Q: The target is a DUF2188 domain-containing protein from Methylocystaceae: MAIETIHIVLTWSADKRGKLRAETPMKFNTAAEAKSRAERAESRFAGVVALSQGYDVDTEQADENPVVLFRAGRTPAEFDD

The starting nanobody is: EVQLVESGGRLVRTGGSLRLSCAASGFTFRGSIMGWFRQAPGKEREVVAAIIVASSLAWHADFVKGRFTISRDNAKNTVYLQMNSLKPEDTAVYYCAALLLLNGSNDDDEVYWGQGTQVTVSS

The predicted pose of the binder on its target:
């Protein structure tokens, strides 16, 4: 069993009509870096989410839920719990 | 070597449906974020939908919400974009993209692009 973890920041901007536009995701080596980046980005974007996602490189298990490290602003409904 | 091969783009009428496919190879599919982007002539490339492959957590742009759905098939290392209720403004080249996640390095924040597949929606 070999679990790899990825740490991701997602950001959205609002266009002139108020519709969300996703930005290219950003990857980080640690959860703390991802969370910190999302916190700093909050004022610059309409919405932000920082996530950690684990996966098992050996078993091809695909169904682990990501851990939300930080979420603020307007984000797609798919991130609502 | 990373390869992303799109297929499925064609001419369809307004209100029609298409399914795009993107077969991925050369990287650990489950350790990636996959996405569909589009670019119409004279416009910036924009995100249509994206998916975290490991969990299948997905999100879609507001301009396609309710009409397009991203999905993946881990057995085939393939992502799909189901496009319904197509409109002329959906006419664009659609690109598959991968954000590859390599062990322990920020220097591995590369986005890889497919060659694109043309979708044309007629009145």
């Amino acid at each position: 069993m070999a679990i790899e973890t990825i740490h991701i920041v997602l950001t959205w901007s609002a266009d002139k009509r108020g519709k969300l536009r996703a930005e290219t995701p950003m990857k980080f080596n640690t959860a703390a870096e991802a969370k910190s980046r999302a916190e700093r980005a909050e004022s610059r974007f309409a919405g932000v989410v920082a996530l950690s996602q684990g996966y098992d490189v050996d078993t091809e298990q695909a169904d682990e839920n990501p851990v939300v490290l930080f979420r603020a602003g307007r984000t797609p409904a798919e991130f609502d719990d | 070597e990373v390869q992303l091969v799109e297929s499925g783009g064609r001419l369809v009428r307004t209100g029609g449906s298409l399914r795009l496919s993107c077969a991925a190879s050369g990287f650990t599919f489950r350790g990636s974020i996959m996405g569909w982007f589009r670019q119409a002539p004279g416009k910036e490339r924009e995100v249509v939908a994206a998916i975290i492959v490991a969990s299948s957590l997905a999100w879609h742009a507001d301009f396609v919400k309710g009409r397009f759905t991203i999905s993946r098939d881990n057995a085939k290392n393939t992502v799909y974009l189901q496009m319904n209720s197509l409109k002329p403004e959906d006419t664009a080249v659609y690109y598959c993209a991968a954000l590859l996640l390599l062990n322990g390095s920020n220097d591995d924040d590369e986005v890889y692009w497919g060659q694109g597949t043309q979708v044309t929606v007629s009145s």

How does it sit on the target?

A: All structures and changes in binding here are computed from modelled interfaces, not measured. Numbering runs sequentially along each chain, without an antibody scheme.

The binder's CDR2 sets W59 against target L10, W12, P76 and F79, while I33 in CDR1 rests on target I8 and P25. CDR3 lies across target I6, P25 and K27. In the framework, E46 forms a salt bridge with target R21, and H60 hydrogen-bonds to target E78.

Q: What happens with S to M at binder position 55, together with L to F at 99?

A: The mutant comes out far behind in the prediction. Binder S55 hydrogen-bonds to target Q53, and L99 rests on target P25. Larger side chains may crowd these sites, but the mutant has no reliable placement, and neither edit can be blamed alone.

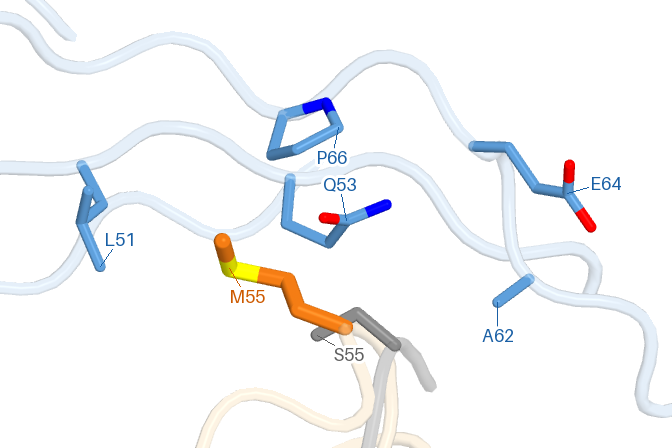
S to M at 55 near target Q53 and P66, with the old side chain gray, the new one orange and target residues blue. Here and below, any dashes link polar atoms that lie close in one sampled model; the text follows the consensus of the predictions, so the two can differ.

Q: And S to K at 55 alone?

A: The modelled interaction gets much weaker, again without a trustworthy pose. Lysine may be too long for the space where serine meets target Q53.

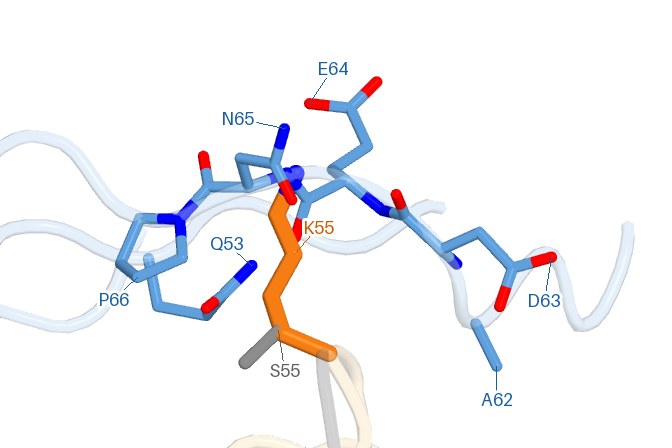
S to K at 55, overlaid on the earlier pose near target Q53 and E64.

Q: What about D to N at 109, in CDR3?

A: It comes out far ahead in the prediction and becomes the current lead. Aspartate forms a salt bridge with target K27; asparagine instead hydrogen-bonds to that residue's backbone and lies against both M26 and K27. Its amide can donate a hydrogen bond, which aspartate cannot, and this may seat the loop better. Binder L99, L101 and L102 gain contacts with target M26, I8 and Y55 respectively, though binder A54 leaves target Q53.

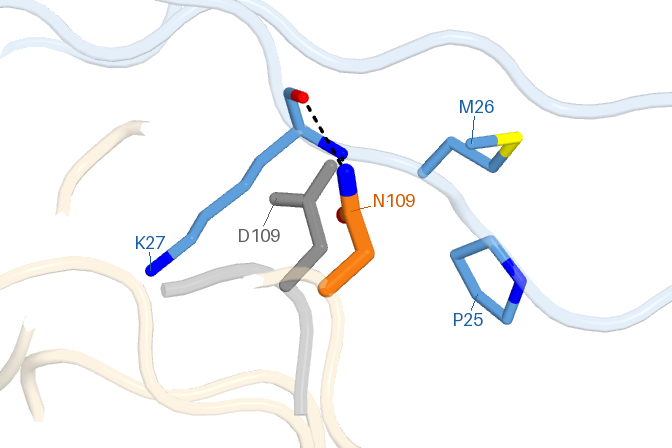
D to N at 109, beside target P25, M26 and K27.

Q: What does D to N do at 108?

A: The prediction stays about level, so the edit is not kept. Binder positions 108 and 100 both lose backbone hydrogen bonds to target K27, which suggests those bonds matter little.

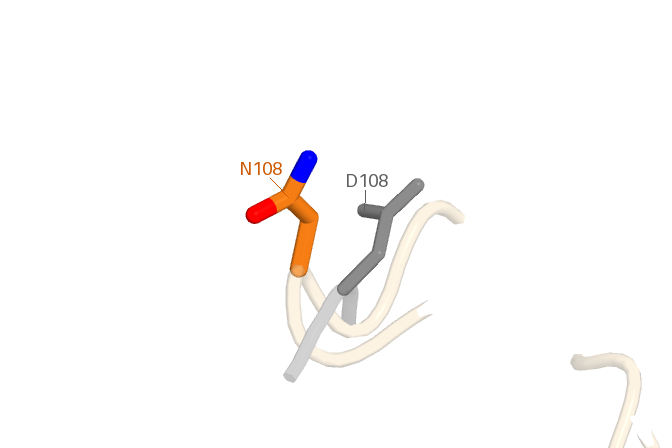
D to N at 108, with no target residue near enough to draw.

Q: How about A to V at 54 with V to L at 111?

A: The modelled interaction gets stronger, and both edits join the current lead. Where binder A54 touches target Y55, valine also reaches Q53, Q61 and A62. Binder L111 settles against target T24, which valine only grazes. Elsewhere, binder I52 gains contact with target I8, and the N103 backbone bonds to target E4. The extra carbons plausibly fill gaps, though the credit cannot be divided.

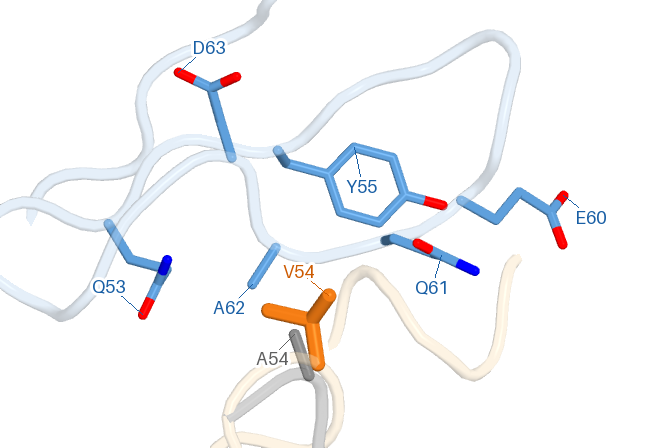
A to V at 54, among target Q53, Y55, Q61 and A62.

Q: And S to N at 55?

A: This mutant comes out ahead in the prediction and is now the current lead. Asparagine keeps the hydrogen bond to target Q53 and lies against that residue instead of P66. A compact polar group seems to suit the site in a way that long, charged lysine does not. Binder D107 also gains a salt bridge with target K27, while V54 gives up target Q53.

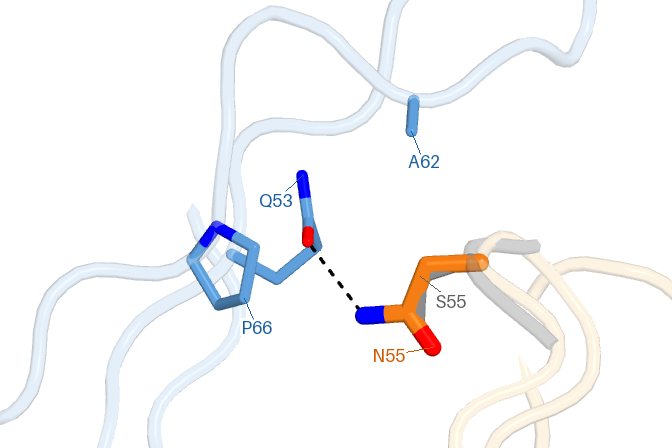
S to N at 55, near target Q53, A62 and P66.

Q: What comes of T to V at 28, in CDR1?

A: The modelled interaction is essentially unchanged, and the current lead stands. Either residue only brushes target Y55, so swapping a hydroxyl for a methyl probably has little to act on.

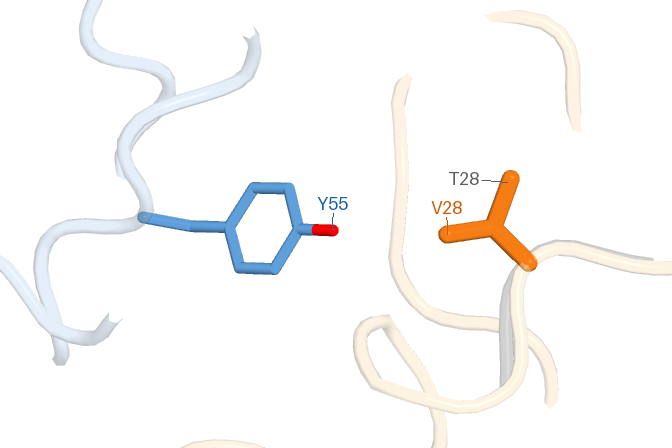
T to V at 28, near target Y55.

Q: What about L to N at 102?

A: It falls far behind in the prediction. Leucine lies against target E4, I6 and Y55, and its backbone bonds to K27; asparagine merely skims K27. Despite some new contacts elsewhere, hydrogen bonds from the binder's N103 backbone to target E4 and from H60 to target E78 also go. The I6 and Y55 surface appears to need a hydrophobic partner.

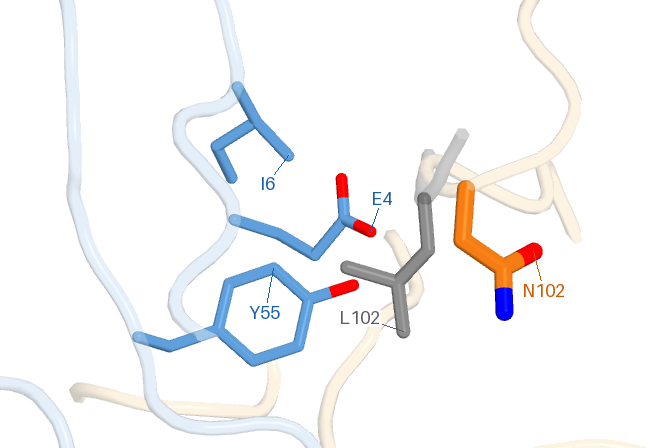
L to N at 102, beside target E4, I6 and Y55.

Q: And L to E at 99?

A: The modelled interaction becomes far weaker. Leucine covers target P25 and M26, whereas glutamate hardly reaches T24 and P25. A carboxylate is costly to strip of water, which may keep it off this nonpolar patch. Binder D62 also loses a backbone bond with target L20, and D107 its salt bridge with target K27.

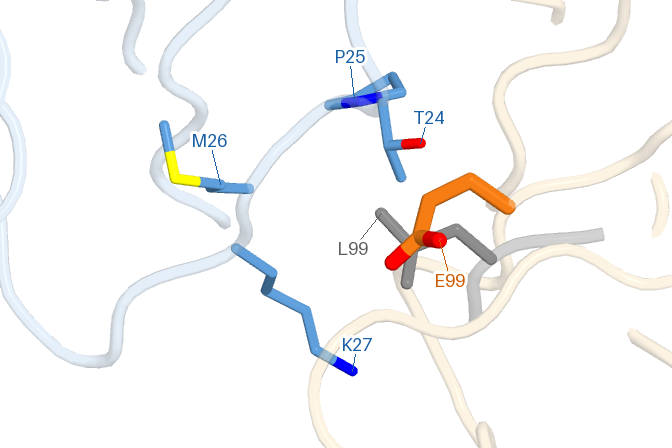
L to E at 99, near target T24, P25 and M26.

Q: How does V to P at 54 fare with N to R at 103?

A: The pair lands far behind in the prediction and cannot be placed with confidence. In the current lead, V54 contacts target Y55, Q61 and A62, while N103 hydrogen-bonds to target E4 through both backbone and side chain. Proline might distort CDR2, but this mutant does not separate the edits.

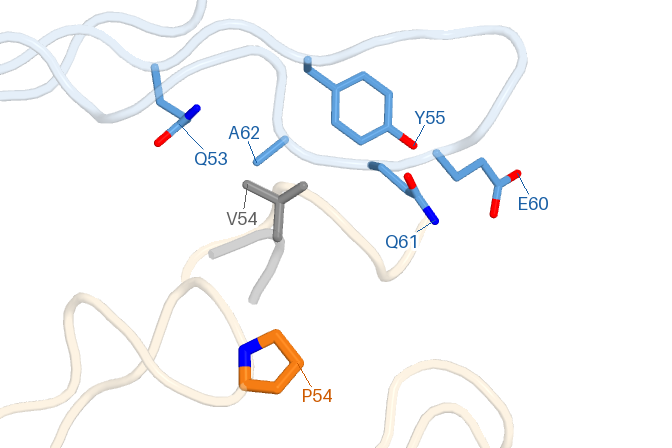
V to P at 54, overlaid on the earlier pose near target Y55, Q61 and A62.

Q: What does L to Q at 100 do?

A: It roughly ties with the current lead in the prediction and is left out. Leucine scarcely meets target K27, so there is little packing to lose. Glutamine's backbone bonds to K27, while binder D107 loses its salt bridge there.

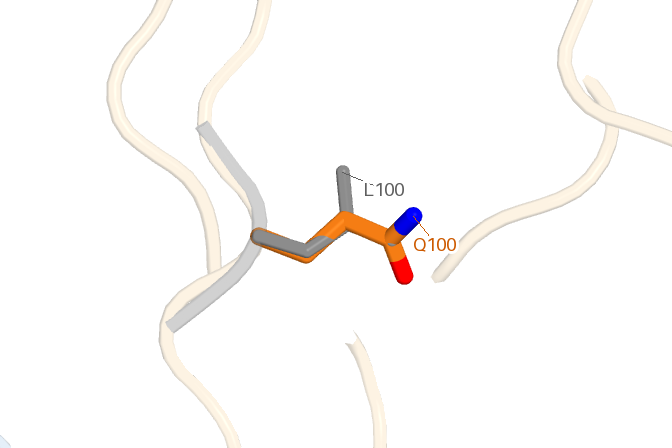
L to Q at 100, with no target residue close enough to show.

Q: And G to P at 31?

A: The modelled interaction weakens sharply. Glycine only grazes target Y55, and proline makes no lasting contact. Binder R30 trades a bond to target E60's backbone for a salt bridge, and V54 loses its packing against target Q61 and A62 while gaining a backbone bond to A62. Proline's rigidity may force a loop shape that shifts these neighbours.

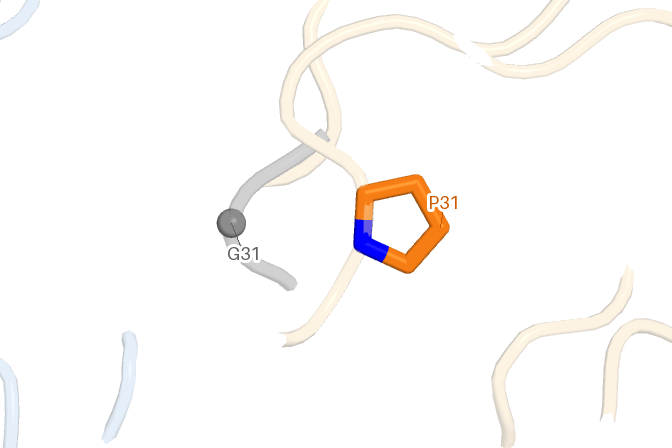
G to P at 31, with the old binder overlaid on the new pose and no target residue in drawing range.

Q: What about N back to S at 55, with D to P at 107?

A: That mutant comes out behind in the prediction. Serine still bonds to target Q53 but leans on P66, and binder V54 regains target Q53. Proline removes the salt bridge to target K27. Serine's earlier showing suggests the reversal contributes, leaving proline's share uncertain.

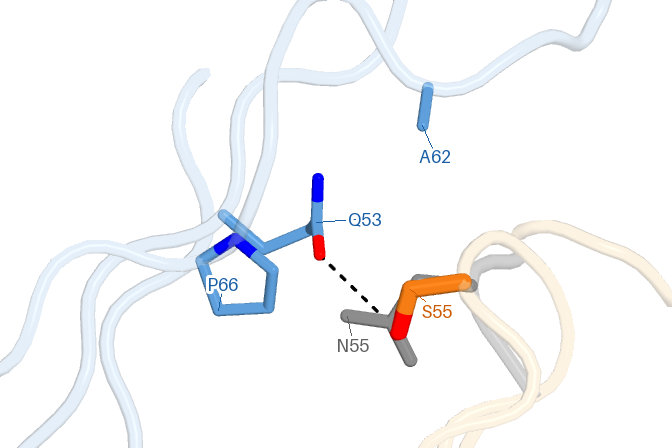
N to S at 55, near target Q53, A62 and P66.

Q: And L to P at 100 with N to R at 103?

A: The prediction shows no real change, so neither is kept. Binder R103 retains the backbone bond and packing with target E4, loses the side-chain bond, and reaches target N29, bonding to its backbone. The backbones of binder P100 and N106 bond to target K27 as D107's salt bridge goes. Arginine is tolerated here, which casts suspicion on proline at 54 in the earlier pair.

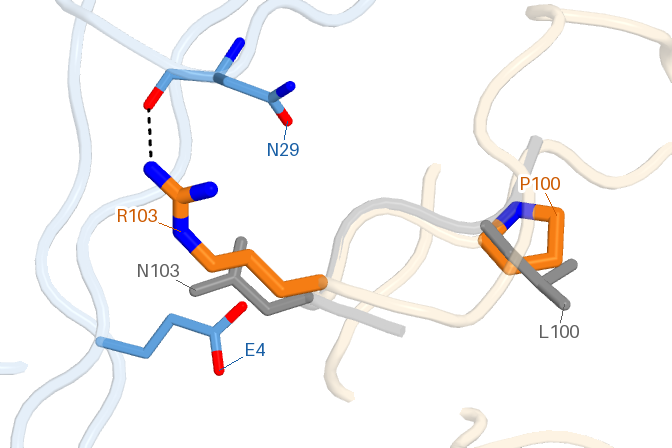
N to R at 103 and L to P at 100, with target E4 and N29.

Q: What happens with N to I at 109?

A: The modelled interaction gets far weaker, and no dependable pose emerges. Asparagine fits against target M26 and K27 and bonds to K27's backbone. Isoleucine's branched, nonpolar side chain cannot make that bond, a likely cause.

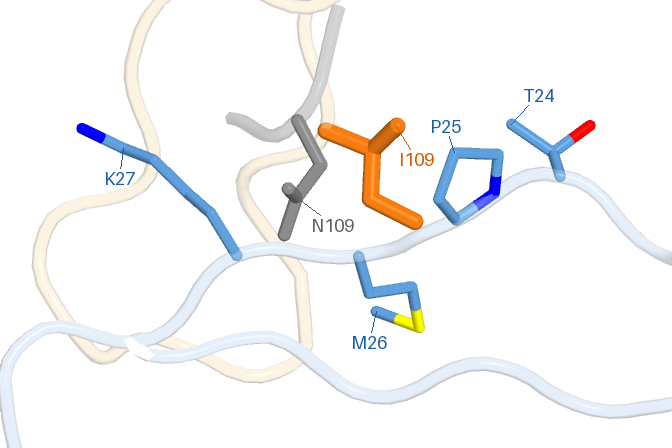
N to I at 109, overlaid on the earlier pose near target M26 and K27.

Q: And N to W at 109?

A: It too comes out far behind in the prediction, with a placement too uncertain to give contacts. Tryptophan can donate a hydrogen bond, but its rings are probably too bulky for asparagine's place beside target K27.

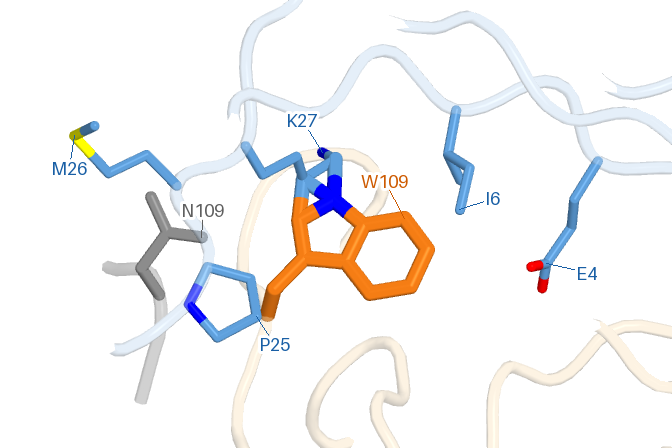
N to W at 109, near target I6, M26 and K27.

Q: Which design ranks best overall?

A: The current lead, carrying A to V at 54, S to N at 55, D to N at 109 and V to L at 111. It comes out far ahead of the start in the prediction, with a confidently modelled interface.

Its sequence is: EVQLVESGGRLVRTGGSLRLSCAASGFTFRGSIMGWFRQAPGKEREVVAAIIVVNSLAWHADFVKGRFTISRDNAKNTVYLQMNSLKPEDTAVYYCAALLLLNGSNDDNELYWGQGTQVTVSS

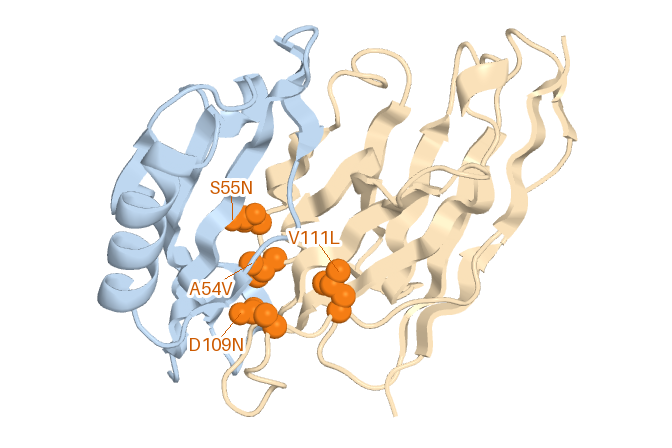
The whole final complex, with the target pale blue, the binder pale orange and side chains that differ from the start as orange spheres.

Q: What does this target want from a binder?

A: The predictions favor compact amides at two binder positions: N109 against the backbone of target K27, and N55 against target Q53. They favor hydrophobic cover from L99 on target P25 and M26 and from L102 on target I6 and Y55, with V54 and L111 helping as a pair. Binder I33, W59 and the framework contacts appear in both the starting and final designs, but no edit tests them. Positions 28, 100, 103 and 108 each tolerate a change without gain.

The predictions argue against lysine at 55, aspartate or large nonpolar residues at 109, polar replacements at 99 and 102, and proline at 31 and probably 54.